The target was a NIPSNAP domain-containing protein: MIHQLRIYEIFEHNREAFLERFDAHSARIMARHGFTLVATWETSTPNRREFVYLLSWPDEAAKDAGWAAFLADPEWIETKRATREAHGRLVGEIEDRVLVPVGDTPTLRTR

The starting antibody Fv, with its heavy (HC) and light (LC) chains each numbered sequentially: VH: EVQLVQSGAEVKKPGASVKVSCKASGYTLTDFGMHWVRQAPGQGLEWIGYIFPKLGYTTYRRKFQGRVTMTADTSTSTVYMELSSLRSEDTAVYYCARLGVSPPLELRWYWGQGTLVTVSS VL: DVQVTQSPSSLSASVGDRVTITCRSSQSIFGFFNVNDISWYLHKPGKAPQLLIYETSRRASGVPDRFSGSGSGTDFTLTISSLQPEDFATYYCQQLYGLRLTFGQGTKVEIK

Predicted structure:
């Protein structure tokens, strides 16, 4: 099992539009392509506001397949097009970290 | 229009292998994954596995691991499921199925017509 | 592996009855709104399964209003508000988790 940490720069003026898109569309569409969303957070640094989320995958091949399917999803493509038309870019820089366990693998508990 | 057309019924002896085909039309095979599901007589639906043709990714239900192989031929838009070491309990109707989004963005599950595989002495 | 337990395994009902079928998943993902992809299917012998409900509560195209889905966490429900003659069939819930599908055992709805 591996994890994937995603760190999005989000623009202050589009924060609500971003969160609404994630809530109503992104997470749901991700789920049908096998994404397992472990947790989400929001934070700020001196330079930017960030939306942070953690995914889990059985392995890197599953991650690659899930992402490829998600990015090709016509509903997701249309969602990005529509929100860009209404609000401009919602997301700035994206940092992505594949995380592997250290030592005996702790399991994040799901309920 | 998305269609999944499967190969015809097969009769096999115990210990043999069967390879069922699922030809896809109306979409790009490599953009979406394909599931295989079966139903034995008097039984419920049972998931066998999944293939994502673009990357050659496969994952199988644990009970089929080691007996099932799924492959794709993108030049013919066809996915295959091969089940080896057949037993009488493998007698079932085998379906390919795909999740898709059809115009105007309606989510659908597309199913093949089913392939009866009979395993008998 | 995710397991999905469906109940009841069978029921007898009359045309016009309200029917409720439940589905319990062994796995839920907390944090972001129980994002479980639960689907409900109608299945008749000799035919491919017919999708009724997807993403827990969304009705598939062409499916009558009498079918509705609800639930969260690990507990999900299909409701048929007024049973019609064409609704006598076997119903399956299905969970999609990590590109893997898991089906419930099925619920046979029989005419009383």
């Amino acid at each position: 099992m591996i994890h994937q940490l995603r760190i999005y720069e989000i623009f202050e003026h589009n924060r609500e539009a971003f969160l609404e898109r994630f809530d109503a569309h992104s997470a749901r569409i991700m789920a049908r392509h096998g994404f397992t969303l472990v947790a989400t957070w929001e934070t700020s640094t001196p330079n930017r506001r960030e939306f942070v989320y953690l995914l889990s995958w059985p392995d890197e091949a599953a991650k690659d397949a899930g992402w490829a399917a998600f990015l090709a999803d016509p509903e997701w493509i249309e969602t990005k097009r529509a929100t860009r038309e209404a609000h401009g870019r919602l997301v700035g820089e994206i940092e992505d970290r594949v995380l592997v366990p250290v030592g005996d693998t702790p399991t994040l508990r799901t309920r | 229009e998305v269609q999944l057309v499967q190969s015809g019924a097969e009769v096999k002896k115990p210990g043999a292998s069967v390879k069922v085909s699922c030809k896809a039309s109306g979409y790009t095979l490599t953009d979406f994954g394909m599931h295989w599901v079966r139903q034995a007589p008097g039984q419920g639906l049972e998931w066998i596995g999944y293939i994502f043709p673009k990357l050659g990714y496969t994952t199988y239900r644990r009970k089929f691991q080691g007996r099932v192989t799924m492959t794709a031929d993108t030049s013919t838009s066809t996915v295959y499921m091969e089940l080896s070491s057949l037993r009488s309990e493998d007698t079932a109707v085998y379906y390919c199925a795909r999740l898709g989004v059809s115009p105007p963005l309606e989510l659908r599950w597309y199913w093949g017509q089913g392939t009866l595989v009979t395993v008998s002495s | 592996d995710v397991q999905v337990t469906q109940s009841p395994s069978s029921l007898s009902a009359s045309v016009g009855d309200r029917v409720t079928i439940t589905c319990r998943s062994s796995q839920s993902i907390f944090g972001f709104f129980n994002v479980n992809d639960i689907s409900w299917y109608l299945h008749k012998p000799g035919k491919a399964p017919q999708l009724l409900i997807y993403e827990t509560s969304r009705r598939a195209s062409g499916v009558p209003d009498r079918f509705s889905g609800s639930g969260s966490g690990t507990d999900f429900t299909l409701t048929i508000s007024s049973l019609q003659p064409e609704d006598f069939a076997t119903y399956y819930c299905q969970q999609l988790y990590g590109l893997r599908l898991t089906f419930g055992q099925g619920t046979k709805v029989e005419i009383k």

All structures and binding outcomes described here were computational predictions, and none was measured.

## Design 1: LC Gly31Pro and Tyr97Leu

LC Gly31 had no stable contact with the target, whereas LC Tyr97 rested against target Thr36. For Gly31Pro with Tyr97Leu, predicted binding was steady, and the starting design remained the parent. The proline grazed target Arg111 and the leucine made no lasting contact. Nearby LC contacts with target Ala31 and Leu37 lapsed, but LC Phe30 took over at Thr36, perhaps compensating.

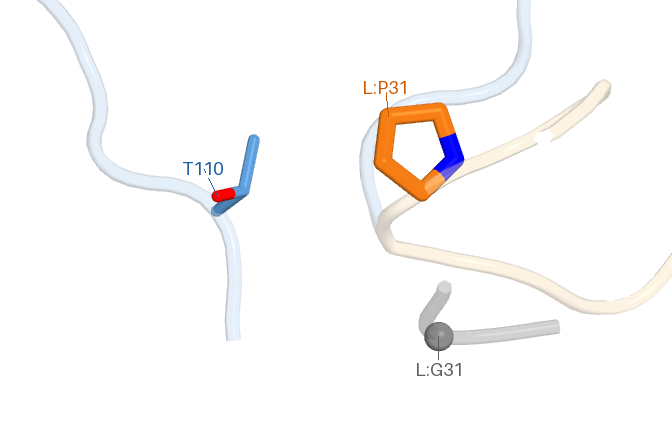
LC Gly31Pro near target Thr110, with the parent overlaid on the new pose (old side chain gray, new orange, target blue). Here and below, any dashes link polar atoms that lie close in one sampled model; the text follows the consensus of the predictions, so the two can differ.

## Design 2: LC Phe32Val and Gly98Tyr

LC Phe32 lay against target Ala27 and Leu37, and LC Gly98 just reached target Gly34. Judged against the parent, the pair greatly diminished predicted binding and was discarded. No reliable pose emerged. Lost aromatic packing or crowding by the tyrosine could have been responsible.

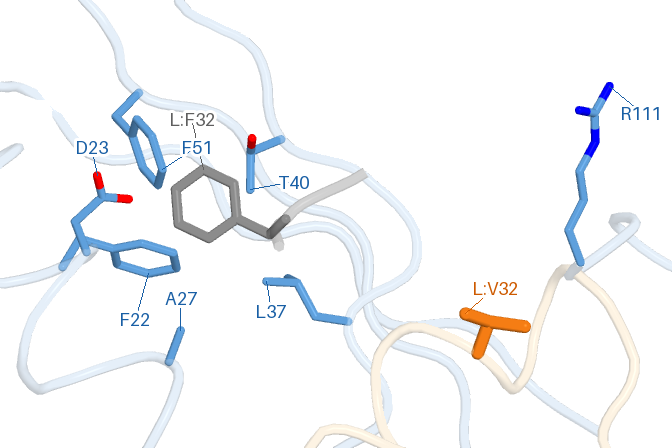
LC Phe32Val overlaid on the parent's pose, near target residues including Asp23, Ala27 and Leu37.

## Design 3: HC Leu105Gly and LC Phe30Leu

HC Leu105 covered target Pro74, Glu75 and Glu78, while LC Phe30 brushed target Leu37. If tested, this design was expected to fall far behind the parent, and it was set aside. The complex could not be modelled confidently. Glycine may have removed packing and loosened CDR-H3, although its effect was not isolated.

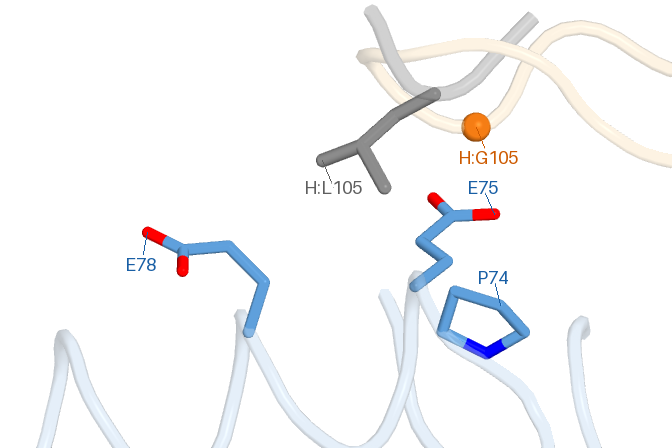
HC Leu105Gly overlaid on the parent's pose, beside target Pro74, Glu75 and Glu78.

## Design 4: LC Arg58Glu

LC Arg58, in CDR-L2, lay against target Arg28 despite their shared positive charge. The Arg58Glu variant was dropped, as it was predicted to bind far worse. It gave no dependable pose, and the parent's contacts did not explain why relieving an apparent repulsion should hurt.

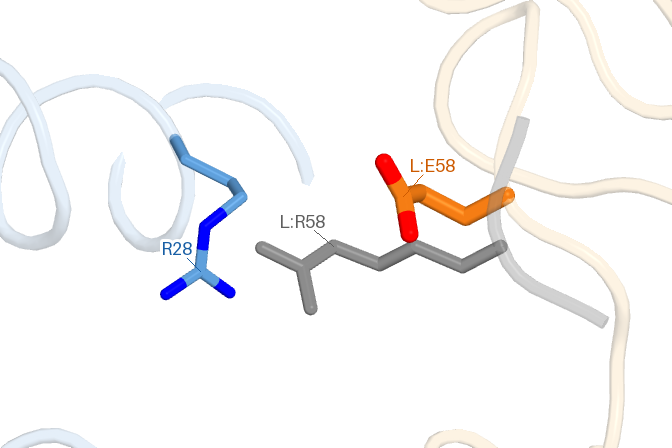
LC Arg58Glu beside target Arg28.

## Design 5: LC Leu96Gln and Leu99Phe

In CDR-L3, LC Leu96 touched target Arg32, and LC Leu99 touched target His33 and Gly34. For Leu96Gln with Leu99Phe, predicted binding was higher, and this design became the parent.

The glutamine hydrogen-bonded to the backbone of target Ala31 and Arg32. The phenylalanine kept the leucine's contacts and extended to target Ala62, Ala65 and Gly66, while LC Val35 lost target Ala31. An amide can satisfy exposed carbonyls near a helix end, and small helical residues leave room for a flat ring. Either or both could have produced the gain.

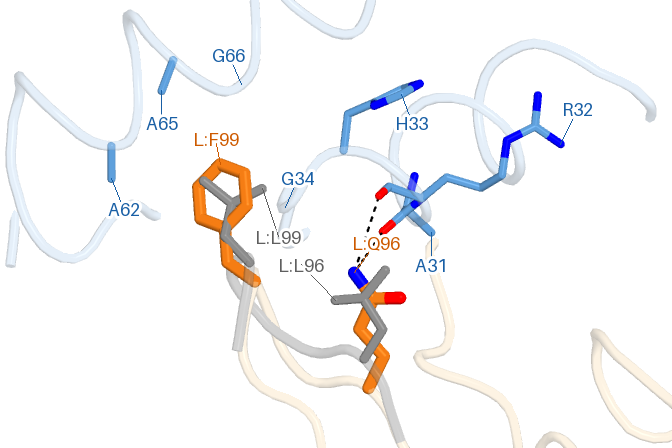
LC Leu96Gln and Leu99Phe with target Ala31 to Gly34, Ala62, Ala65 and Gly66.

## Design 6: LC Asn34His

LC Asn34, in CDR-L1, had no consistent partner on the target. Judged against the new parent, Asn34His conferred no change in predicted binding and was not retained. The histidine was equally unengaged, which probably explained the result.

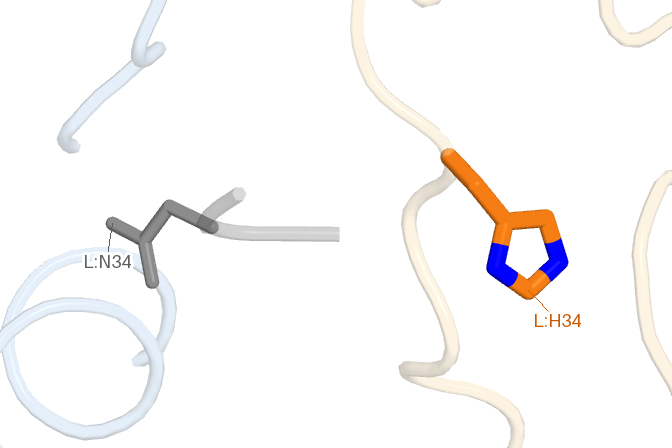
LC Asn34His, with the parent overlaid on the new pose and no target residue close enough to draw.

## Design 7: LC Phe33Ser

In the parent, LC Phe33 lay against target Leu37 and Thr40. If tested, Phe33Ser was expected to come out level, so the parent stood. The serine made no stable contact, and LC Phe32 lost target Val38, suggesting that this packing contributed little.

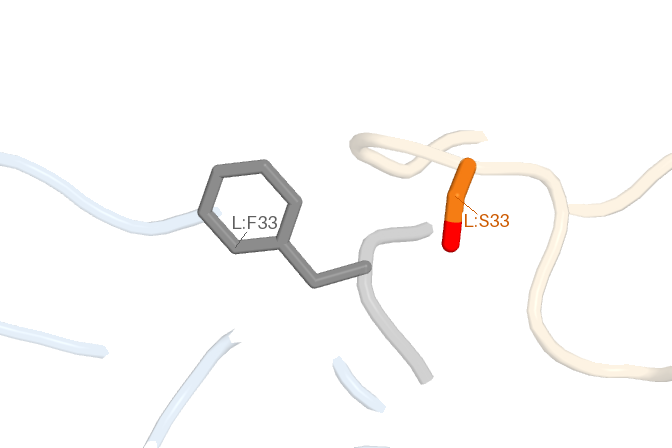
LC Phe33Ser, with the parent overlaid on the new pose and no target residue within drawing range.

## Design 8: LC Phe32Trp

LC Phe32 now contacted target Leu37, Val38 and Thr110. The Phe32Trp variant brought neither predicted gain nor loss and was not adopted. Tryptophan only skimmed target Asp23 and Leu37, while LC Phe30 picked up Thr110. The loop's aromatic residues seemed able to cover for one another.

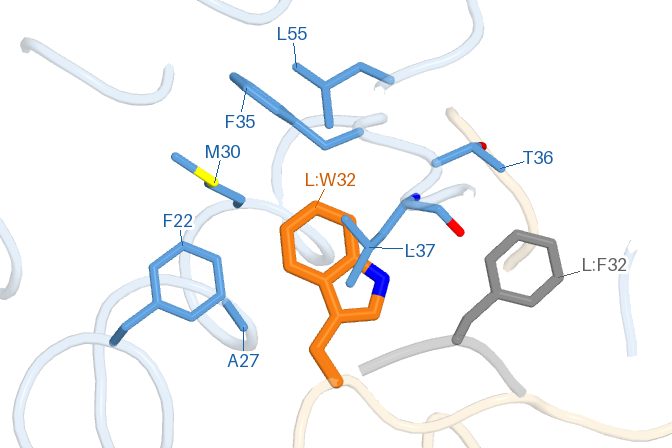
LC Phe32Trp near target residues including Phe22, Ala27 and Leu37, with the parent overlaid on the new pose.

## Design 9: LC Asn34Val

LC Asn34, still without a steady contact, was replaced by valine. For Asn34Val, computed binding was essentially unchanged, and the parent was kept. The valine just reached target Leu37, apparently burying too little surface to matter.

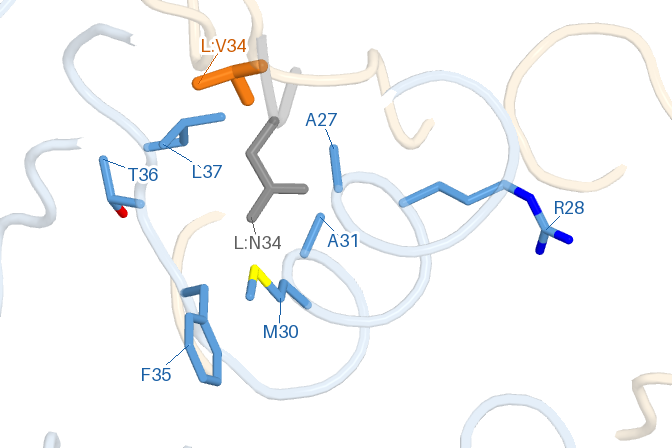
LC Asn34Val near target residues including Ala27, Ala31 and Leu37.

## Design 10: LC Asn36Trp

LC Asn36 made only a glancing contact with target Ala31. Relative to the parent, Asn36Trp left modelled binding about the same and was not carried forward. Despite its size, the ring found no stable partner, so its bulk presumably went unused.

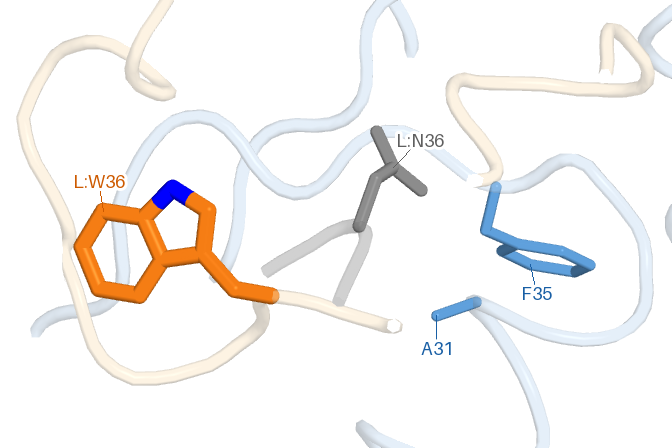
LC Asn36Trp near target Ala31 and Phe35.

## Design 11: HC Leu105Phe

In this parent, HC Leu105 rested on target Glu78. Leu105Phe was expected to match the parent if tested, and leucine was retained. The ring spanned target Pro74, Glu75 and Glu78, but HC Val101 lost target Glu75 and LC Phe32 lost target Val38. These changes may have cancelled out.

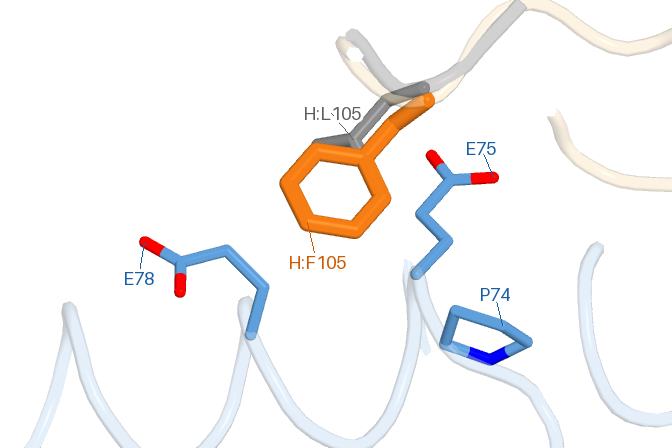
HC Leu105Phe with target Pro74, Glu75 and Glu78.

## Design 12: HC Val101Thr and LC Tyr97Met

HC Val101 sat against target Pro74 and Glu75, and LC Tyr97 against target Thr36. The double variant offered no predicted gain or loss, leaving the parent in place. Threonine lightly touched target Arg32 and Asp73 to Glu75, methionine held no contact, and LC Phe32 lost target Val38. As in Design 1, the tyrosine appeared dispensable.

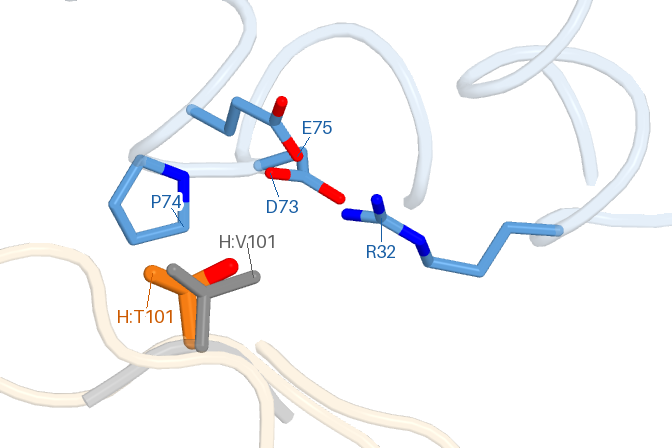
HC Val101Thr with target Arg32, Asp73, Pro74 and Glu75.

## Design 13: HC Phe52Ile and LC Tyr97Leu

HC Phe52, in CDR-H2, lay across target Ala65, Ala68 and Ala69, while LC Tyr97 met target Thr36. Judged against the parent, the pair sharply reduced predicted binding and was rejected. No trustworthy pose was obtained. Because Tyr97Leu had been tolerated in Design 1, losing the ring over the alanine-rich helix was the likelier cause, though Phe52Ile was never tried alone.

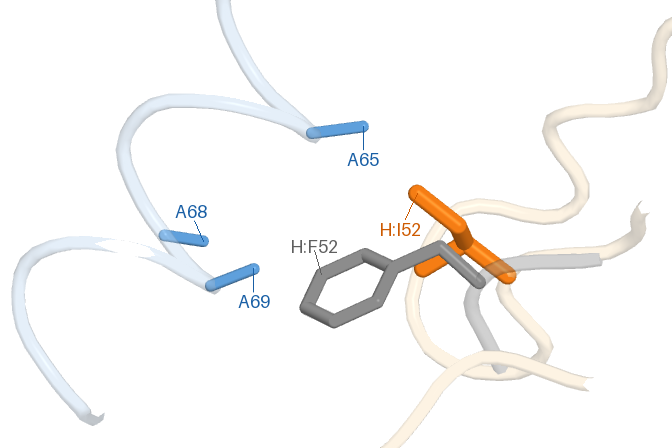
HC Phe52Ile with target Ala65, Ala68 and Ala69.

## Design 14: HC Phe32Trp

HC Phe32, in CDR-H1, contacted target Pro74. If tested, Phe32Trp was expected to come out ahead of the parent, and it was kept. The tryptophan lay against target His33 and Asp73 instead, while HC Val101 lost target Glu75. The larger ring plausibly helped by bridging two separate segments of the target.

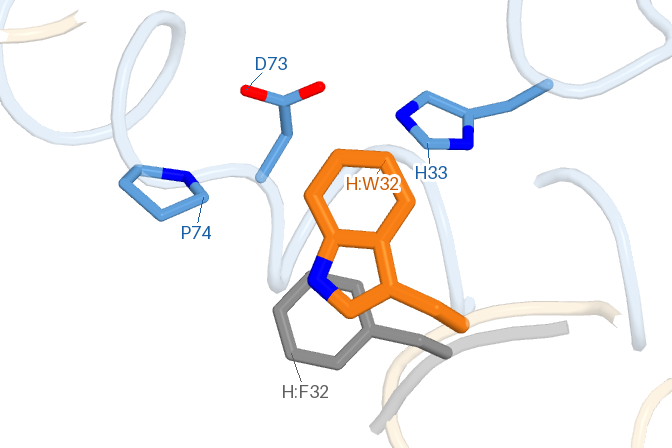
HC Phe32Trp with target His33, Asp73 and Pro74.

## What the predictions favored

Design 14 was the best overall, combining LC Leu96Gln, LC Leu99Phe and HC Phe32Trp. Its interface was modelled confidently, and it was predicted to bind far better than the starting design.

Its sequence was: VH: EVQLVQSGAEVKKPGASVKVSCKASGYTLTDWGMHWVRQAPGQGLEWIGYIFPKLGYTTYRRKFQGRVTMTADTSTSTVYMELSSLRSEDTAVYYCARLGVSPPLELRWYWGQGTLVTVSS VL: DVQVTQSPSSLSASVGDRVTITCRSSQSIFGFFNVNDISWYLHKPGKAPQLLIYETSRRASGVPDRFSGSGSGTDFTLTISSLQPEDFATYYCQQQYGFRLTFGQGTKVEIK

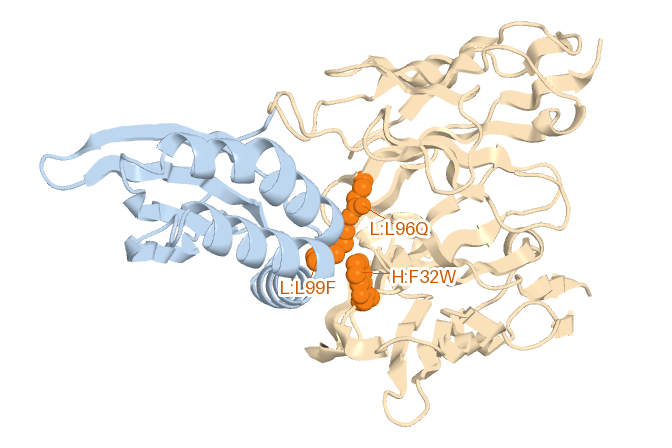
The final complex, with the target pale blue, the binder pale orange and side chains that differ from the start as orange spheres.

The predictions favored aromatic side chains over the target's alanine-rich helix, from Ala61 to Ala69, supplied by HC Phe52, HC Tyr57 and LC Phe99. They also favored a large ring at HC position 32, between target His33 and Asp73, and, together with LC Phe99, a hydrogen-bond donor at LC position 96. Target Arg28 and Arg32 formed salt bridges with LC Glu55, and Arg32 lay against HC Leu99 and Leu107, although these binder positions were never varied. At HC position 105, either leucine or phenylalanine suited the helix bearing target Pro74 to Glu78.

The predictions argued directly against replacing LC Arg58 with glutamate. Less certainly, because the substitutions came in pairs, they argued against shrinking HC Phe52, HC Leu105 or LC Phe32, or enlarging LC Gly98. Substitutions at LC positions 31, 33, 34, 36 and 97 made little apparent difference. The computed gains came instead from side chains that engaged target Ala31 to Gly34 and linked that segment to its neighbors.